The omega subunit of DNA-directed RNA polymerase from Francisella tularensis subsp. tularensis poses a problem of mixed chemistry. The site has hydrophobic side chains close to charged ones of both signs, so a binder must cover greasy surface while accommodating groups that are costly to pull out of water.

The target sequence: MARVTVEDCLDKVETRFDLVVLASMRANKILKNGYSESMENEKKEKATVVALREIAESEITPEQILRNEIEG

The starting design, a 93-residue minibinder: SRLLTRDEIRALKELLREAKRAPREAGAPKKVSRSIVGVLEYIVRNAKIMPIDDVPIVLMVLKIIVEQDRFFSPALQRSIGQRIRSLLDFLAQ

In silico complex, binder last:
């Protein structure tokens, strides 16, 4: 069940626009907590898939993503 | 972490024009089309202050959404997805 679906995410987030914003915020946070190595685009792609999966599986909520961005 | 160049912003605007045109011609629901357009407009609007490192992440998420959205035909998924991939490659130069 590693495959992410838009439908699973949309059970947790109201719109596709919100999903893009929230998943991007989460992916950025994952990258900032991770590494500063050279394979940048591969790390970004992996982080986006992880972020989408976390949202789809309710491992993180929109409120938690927004709270983490504010607290830095 | 540089800002987008003028040529990169132009490429985003070209993708924006295609994202407005192609889904309408293929009959995609307006709500789905507007969400994609909204994301691209967000990037263009914020291009002067958005670090380039953030743009690929937003485009990668958008590509996944477009390529897995059940309201898009396979041909439309490929068309928009390939344009997003091309833009990602251009940005990596």
């Amino acid at each position: 069940m590693a495959r992410v679906t838009v439908e699973d995410c949309l059970d947790k987030v109201e719109t596709r626009f919100d999903l893009v914003v929230l998943a991007s915020m989460r992916a950025n946070k994952i990258l900032k907590n991770g590494y500063s190595e050279s394979m940048e685009n591969e790390k970004k792609e992996k982080a986006t898939v992880v972020a989408l999966r976390e949202i789809a599986e309710s491992e993180i909520t929109p409120e938690q993503i927004l709270r983490n961005e504010i607290e830095g | 972490s540089r800002l987008l160049t003028r040529d990169e912003i132009r490429a985003l605007k070209e993708l924006l024009r295609e994202a407005k045109r192609a889904p309408r011609e293929a009959g995609a629901p307006k709500k789905v089309s507007r969400s994609i357009v909204g994301v691209l407009e967000y990037i263009v609007r914020n291009a002067k202050i958005m670090p380039i490192d953030d743009v690929p992440i937003v485009l990668m998420v958008l590509k996944i959404i477009v390529e897995q959205d059940r309201f898009f035909s396979p041909a439309l998924q490929r068309s928009i997805g390939q344009r997003i991939r091309s833009l990602l490659d251009f940005l990596a130069q």

All structures and binding effects here are computed, and none was measured experimentally.

At the start, binder helix 2 lies against target Arg16, Phe17 and Val20, while helix 3 covers a broader surface that includes target Val6, Val20, Leu31, Lys44 and Leu52. Each mutant is made from, and compared with, the best design so far, called the reference.

## Mutant 1: Phe71Glu

What happens when Phe71Glu puts an acid in the binder loop after helix 3?

Prediction: Predicted binding is probably weaker, and the starting design remains the reference. The phenylalanine only grazes target Arg16, and the glutamate finds no lasting partner. Binder Met60 also loses target Asn41, and binder Arg70 loses target Glu7. An acid near an arginine does not guarantee a salt bridge.

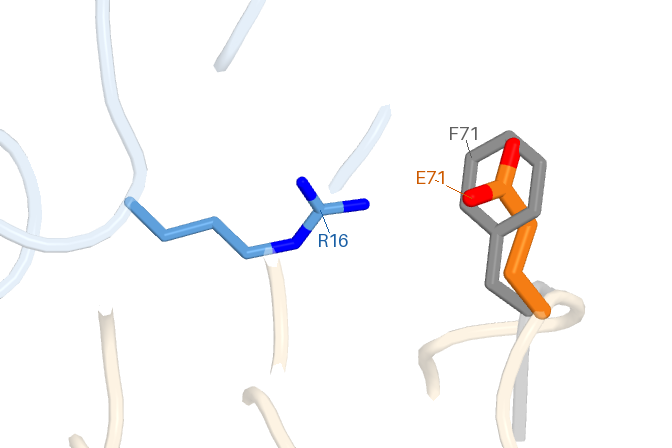
Phe71Glu beside target Arg16, with the old side chain in gray, the new one in orange and the target in blue. Throughout, dashed lines are the polar contacts of just the one model drawn; only those that persist from model to model count as bonds in the text.

## Mutant 2: Val58Thr

How does helix 3 respond when Val58Thr exchanges a methyl group for a hydroxyl?

Prediction: Predicted affinity is about the same, so valine stays. It sits at the fringe of target Val20 and Ser24, whereas threonine hydrogen-bonds to that serine. Losses elsewhere, including binder Tyr42 against target Phe17, may cancel any gain.

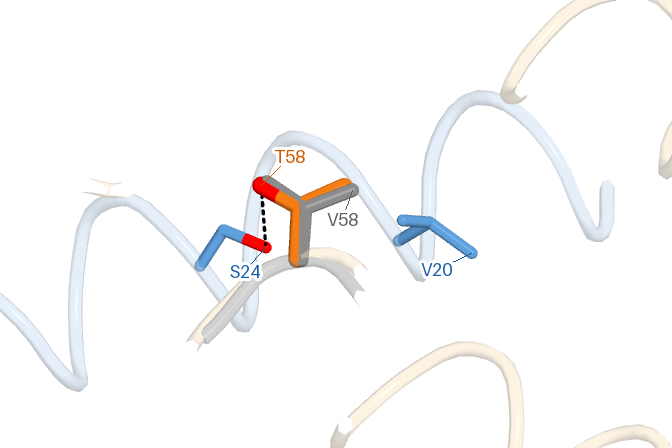
Val58Thr with target Val20 and Ser24.

## Mutant 3: Ser35Glu

What does Ser35Glu, a longer and negatively charged side chain, do on helix 2?

Prediction: Predicted affinity increases, and this mutant becomes the reference. Serine simply rests against target Arg16. Glutamate forms a salt bridge with that arginine, hydrogen-bonds to its backbone and packs against both it and target Thr15. Binder Ile36 now meets the arginine too. The combination of reach and complementary charge is the likely benefit.

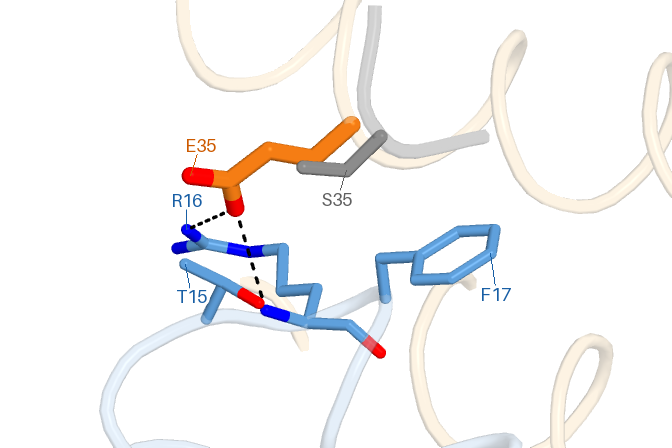
Ser35Glu with target Thr15, Arg16 and Phe17.

## Mutant 4: Glu14Arg/Arg85Gln

What follows when Glu14Arg/Arg85Gln adds an arginine to helix 1 and removes one from helix 4?

Prediction: Predicted binding hardly changes, and neither mutation is kept. Binder position 14 has no stable contact in either form, while glutamine at 85 gives up a salt bridge to target Glu45. The contacts do not explain why that loss carries no apparent cost.

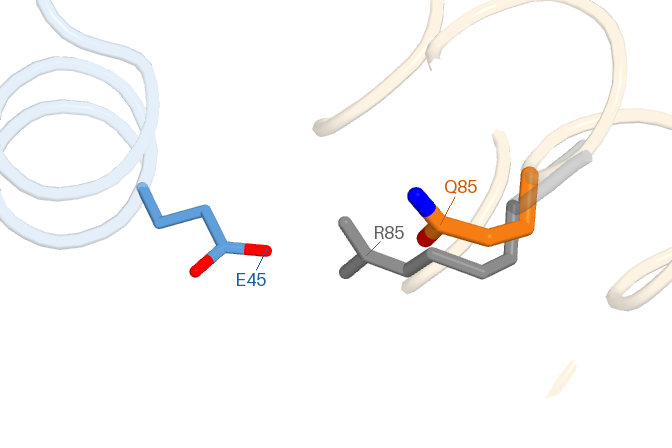
Arg85Gln with target Glu45.

## Mutant 5: Asp69Glu

Does the single extra methylene of Asp69Glu matter in the binder loop?

Prediction: The mutation is predicted to stabilize the complex, and it joins Glu35 in the reference. Both acids form a salt bridge with target Arg16, but neighboring binder Gln68 now adds a hydrogen bond to the backbone of target Val6. The longer side chain may let the loop settle more comfortably while holding the same charge pair.

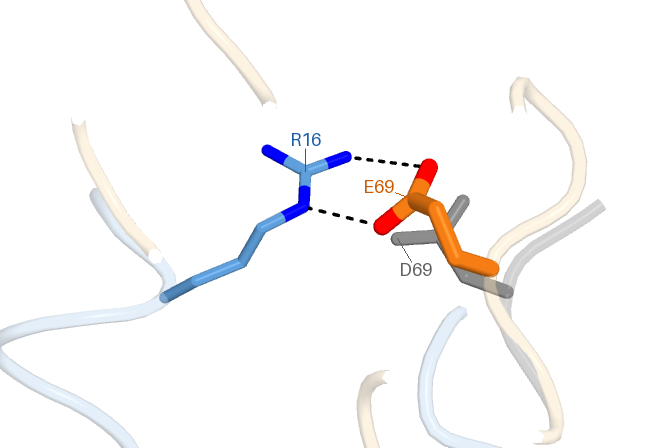
Asp69Glu with target Arg16.

## Mutant 6: Arg70Asn

What is the effect of Arg70Asn, which makes the next loop residue short and neutral?

Prediction: Predicted affinity decreases, so arginine is retained. In the reference it lies against target Glu7 and forms a salt bridge with it, while asparagine makes no persistent contact. The bridge from binder Arg85 to target Glu45 also disappears, so the cost may extend beyond the loop.

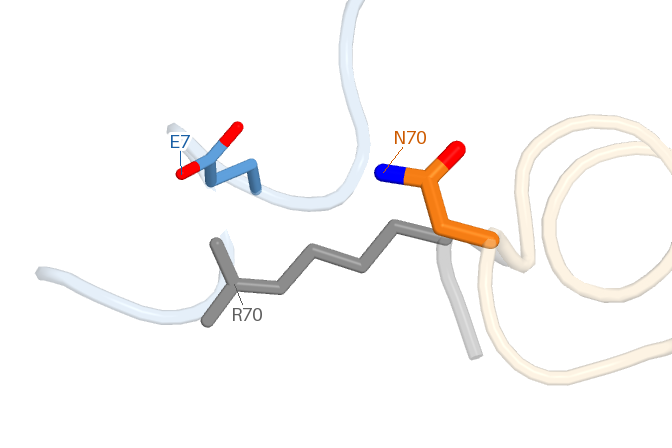
Arg70Asn with target Glu7.

## Mutant 7: Val58Met/Met60Trp

How do the bulkier side chains of Val58Met/Met60Trp fare on helix 3?

Prediction: The pair is level with the reference by the score and is not adopted. Methionine at 58 makes fuller contact with target Val20. Tryptophan at 60 keeps target Asn41, Lys44 and Glu45 and adds Thr48. However, binder Arg85 loses its salt bridge, which may offset the extra packing.

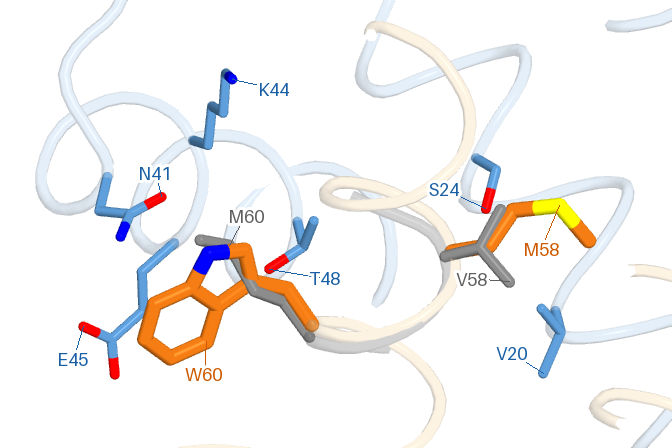
Val58Met/Met60Trp with target Val20, Ser24, Asn41, Lys44, Glu45 and Thr48.

## Mutant 8: Gly38Met

What if Gly38Met gives a helix 2 glycine a flexible, hydrophobic side chain?

Prediction: Predicted affinity is essentially unchanged, and glycine stays. Methionine packs against target Phe17, which glycine only skims. Meanwhile binder Val61 parts from target Leu52, and binder Gln68 loses its hydrogen bond to target Val4, suggesting a trade of contacts.

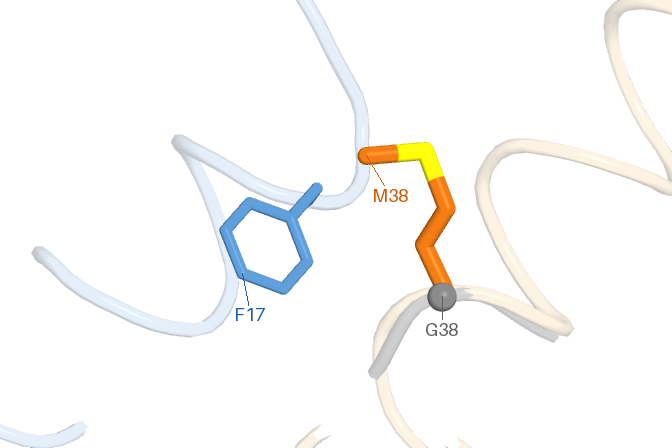
Gly38Met with target Phe17.

## Mutant 9: Gln68Ile

What comes of replacing an amide with a branched hydrocarbon in Gln68Ile?

Prediction: Predicted binding is comparable, leaving the reference as it is. Glutamine hydrogen-bonds to the backbone of target Val4 and Val6. Isoleucine's side chain cannot, and instead leans on target Thr5 and Val6. That packing and a new salt bridge from binder Lys63 to target Glu45 may compensate.

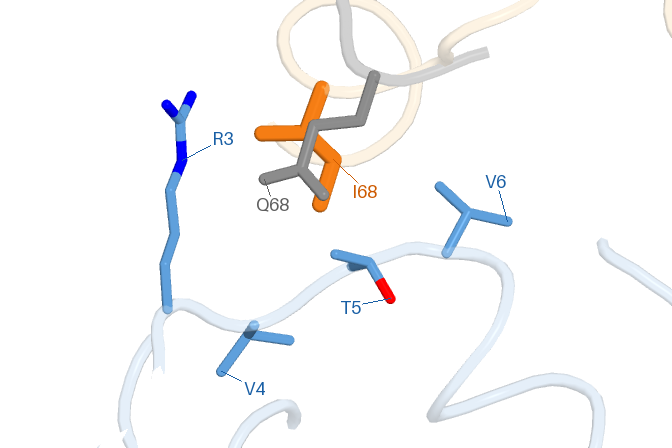
Gln68Ile with target Arg3, Val4, Thr5 and Val6.

## Mutant 10: Val39Ile

Does one more carbon on helix 2, from Val39Ile, make a difference?

Prediction: There is little change in predicted affinity, and valine remains. Isoleucine keeps the contacts with target Phe17 and Val20 and extends to Arg16. Other contacts shift both ways: binder Asp53 gains target Ser38 and Lys44, while binder Val61 loses target Leu52 and binder Arg70 stops packing against target Glu7.

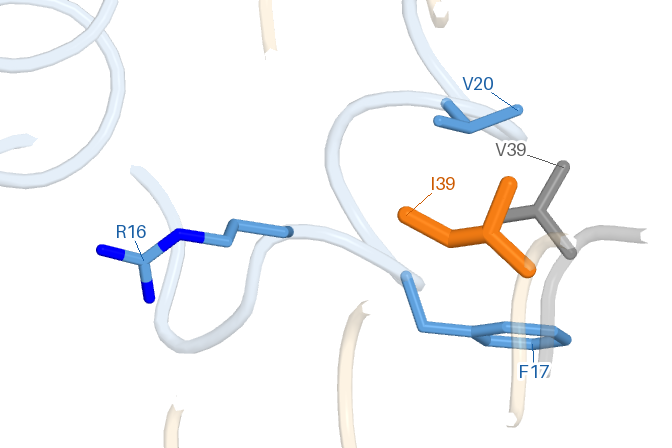
Val39Ile with target Arg16, Phe17 and Val20.

## Mutant 11: Val32Thr/Tyr42Met

What happens when Val32Thr/Tyr42Met adds a hydroxyl at one helix 2 position and removes a ring at another?

Prediction: The mutant roughly ties with the reference by the score and is set aside. Threonine meets target Arg16 as valine does, and methionine takes over tyrosine's contact with target Phe17. An aromatic ring seems dispensable at binder position 42, at least in this pairing.

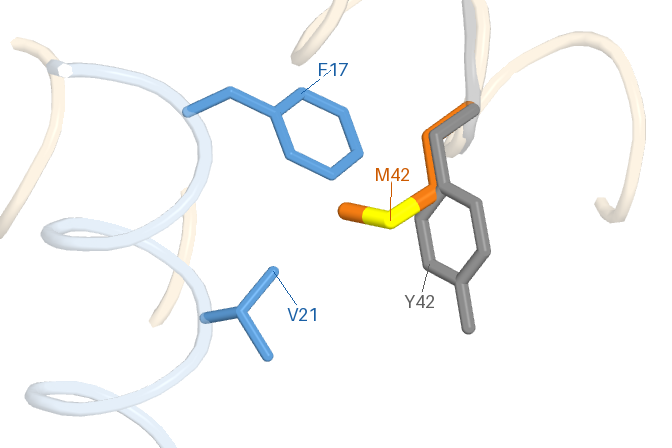
Tyr42Met with target Phe17 and Val21.

## Mutant 12: Val39Ile/Met60His

How does Val39Ile/Met60His, with a polar ring on helix 3, compare?

Prediction: This pair is predicted to destabilize the complex and is not kept. Isoleucine again reaches target Arg16. Histidine retains target Lys44 and Glu45 but exchanges Asn41 for Thr48. Since Val39Ile alone is neutral, the cost probably comes from histidine or from the combination. A compact polar ring may fit this surface less well than methionine.

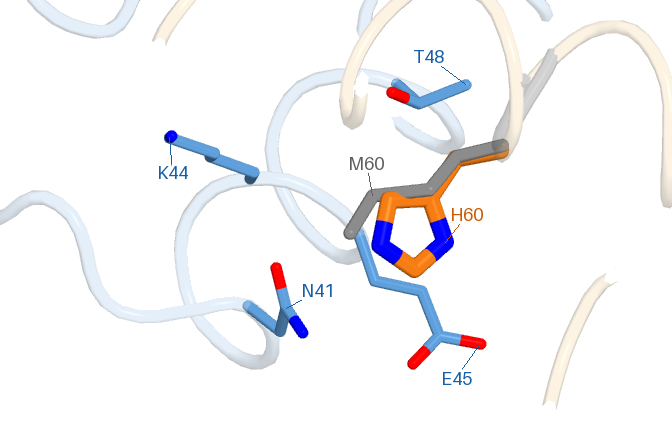
Met60His with target Asn41, Lys44, Glu45 and Thr48.

## Mutant 13: Ile65Val

What does shortening a helix 3 side chain with Ile65Val do?

Prediction: Predicted affinity holds steady, and the reference keeps isoleucine. Valine still touches target Val6 and Arg16 but no longer reaches Leu19. Binder Glu69 gains packing against the arginine, perhaps making up the difference.

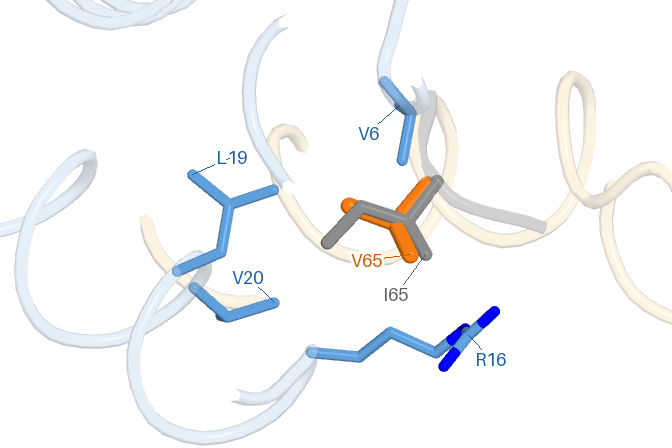
Ile65Val with target Val6, Arg16, Leu19 and Val20.

## Mutant 14: Arg85Gln

How does Arg85Gln behave on its own?

Prediction: Predicted binding is weaker, so arginine stays. Glutamine has no steady hold on the target, and the lost salt bridge to target Glu45 is a plausible cause. Mutant 4 tolerates the same loss, but it carries Glu14Arg and still has binder Asp69, so the value of this bridge may depend on context.

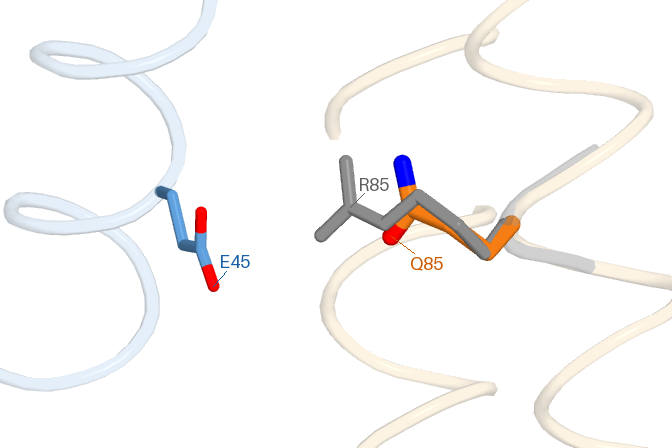
Arg85Gln with target Glu45.

## Mutant 15: Gln68Leu

Where does Gln68Leu, a differently branched hydrocarbon at this position, leave the design?

Prediction: Predicted affinity is similar, and glutamine is retained. Leucine gives up the backbone hydrogen bonds and only brushes target Arg3, Val4 and Val6. As with isoleucine, binder Lys63 gains a salt bridge to target Glu45. The two variants suggest that those hydrogen bonds are replaceable.

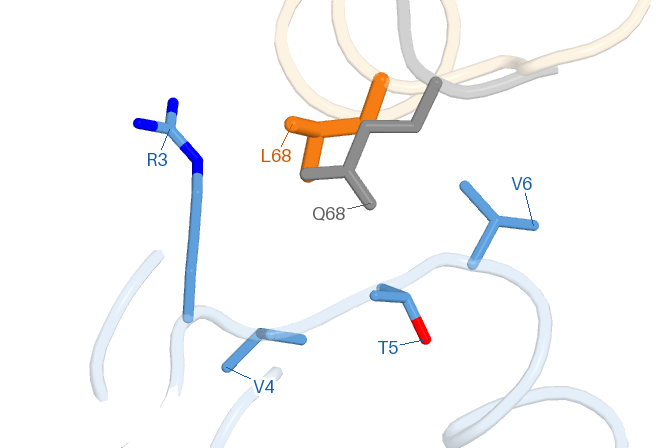
Gln68Leu with target Arg3, Val4, Thr5 and Val6.

## Mutant 16: Arg85Glu

What results when Arg85Glu reverses the charge on helix 4?

Prediction: Predicted affinity is slightly lower, and the reference stands. The salt bridge to target Glu45 is gone, and the new glutamate has no stable partner. A charge reversal might be expected to cost more than glutamine does, but new contacts between binder Ser1 and target Glu37 may soften the effect.

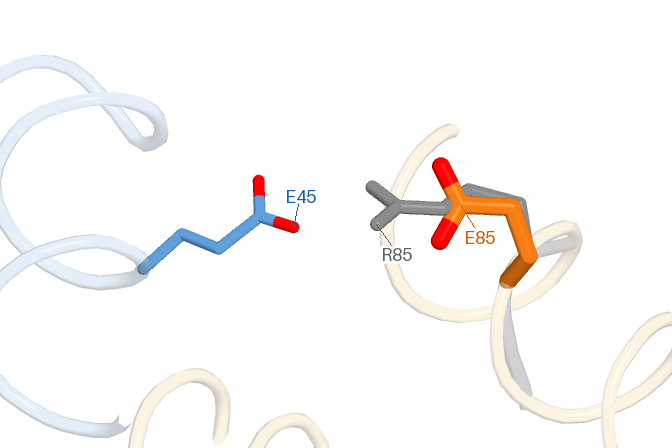
Arg85Glu with target Glu45.

## Mutant 17: Val32Thr/Pro56Met

What does Val32Thr/Pro56Met do, pairing the helix 2 threonine with the replacement of a helix 3 proline?

Prediction: Predicted binding is stronger, and both mutations enter the reference. Local contacts explain little: binder position 32 still rests on target Arg16, and position 56 remains at the edge of target Asn41 and Lys44. Elsewhere, binder Asp53 gains packing against target Lys44, and binder Lys31 no longer sits near the like charge of target Arg16, although that also happens in the neutral mutant 11. Replacing proline could favor the helix, but neither mutation is tested alone, so the credit belongs to the pair.

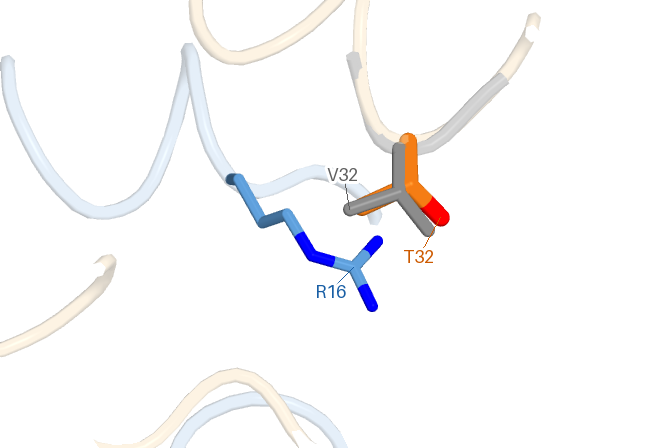
Val32Thr with target Arg16.

## Mutant 18: Ile57Leu/Val58Gln

How do the adjacent mutations Ile57Leu/Val58Gln play out on helix 3?

Prediction: Predicted affinity stays about where it is, and neither is carried forward. Leucine keeps target Ser24, Leu31 and Lys44 and adds Asn28, while glutamine settles against target Val20. Possibly offsetting this, binder Thr32 and Glu35 lose their packing against target Arg16 and Thr15, respectively, and binder Lys31 returns close to that arginine.

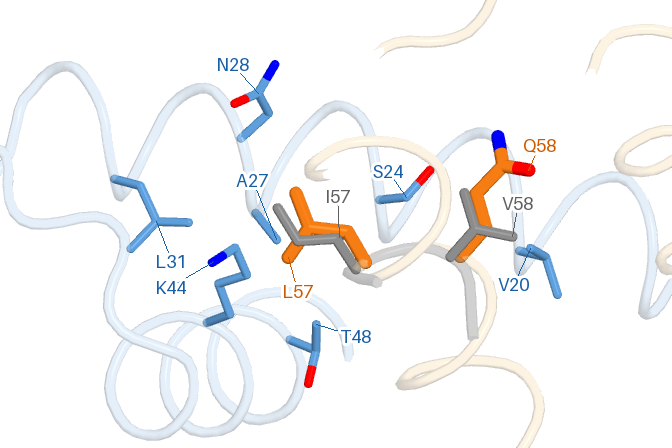
Ile57Leu/Val58Gln with target Val20, Ser24, Asn28, Leu31 and Lys44.

## What the predictions favor

The best design overall is mutant 17, which carries Val32Thr/Ser35Glu/Pro56Met/Asp69Glu. It is far superior to the starting design by the score, and its interface is modelled with confidence.

Its sequence: SRLLTRDEIRALKELLREAKRAPREAGAPKKTSREIVGVLEYIVRNAKIMPIDDVMIVLMVLKIIVEQERFFSPALQRSIGQRIRSLLDFLAQ

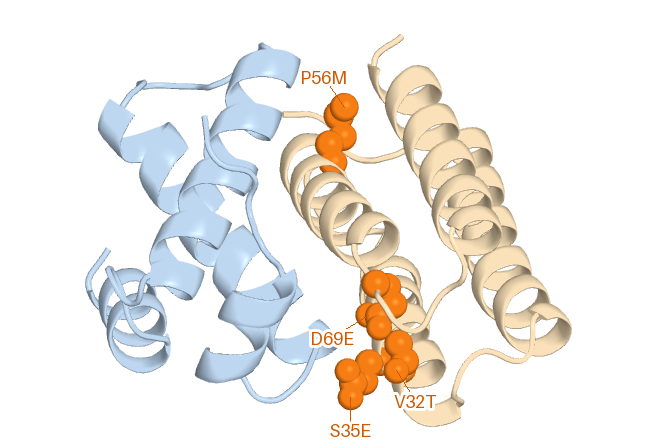
The whole final complex, with the target in pale blue, the binder in pale orange and the side chains that differ from the start as orange spheres.

The predictions favor glutamates at binder positions 35 and 69, both forming salt bridges with target Arg16. They also favor arginines at binder positions 70 and 85, facing target Glu7 and Glu45, and the pairing of binder Thr32 with Met56.

Hydrophobic side chains carry much of the remaining interface. Binder Val39 and Tyr42 cover target Phe17, while binder Ile57, Val61, Ile64 and Ile65 cover the surface that includes target Val6, Leu19, Val20, Leu31 and Leu52. Binder Met60 lies along target Asn41, Lys44 and Glu45. Modest changes in size are tolerated at binder positions 39 and 65, and positions 58 and 68 accept polar or nonpolar residues, but added bulk on this face brings no clear predicted gain.

The predictions argue against giving up either arginine, against histidine at binder position 60 (at least alongside Ile39), and probably against glutamate in place of binder Phe71. Added charge appears to help where the side chain can reach and hold an opposite charge on the target.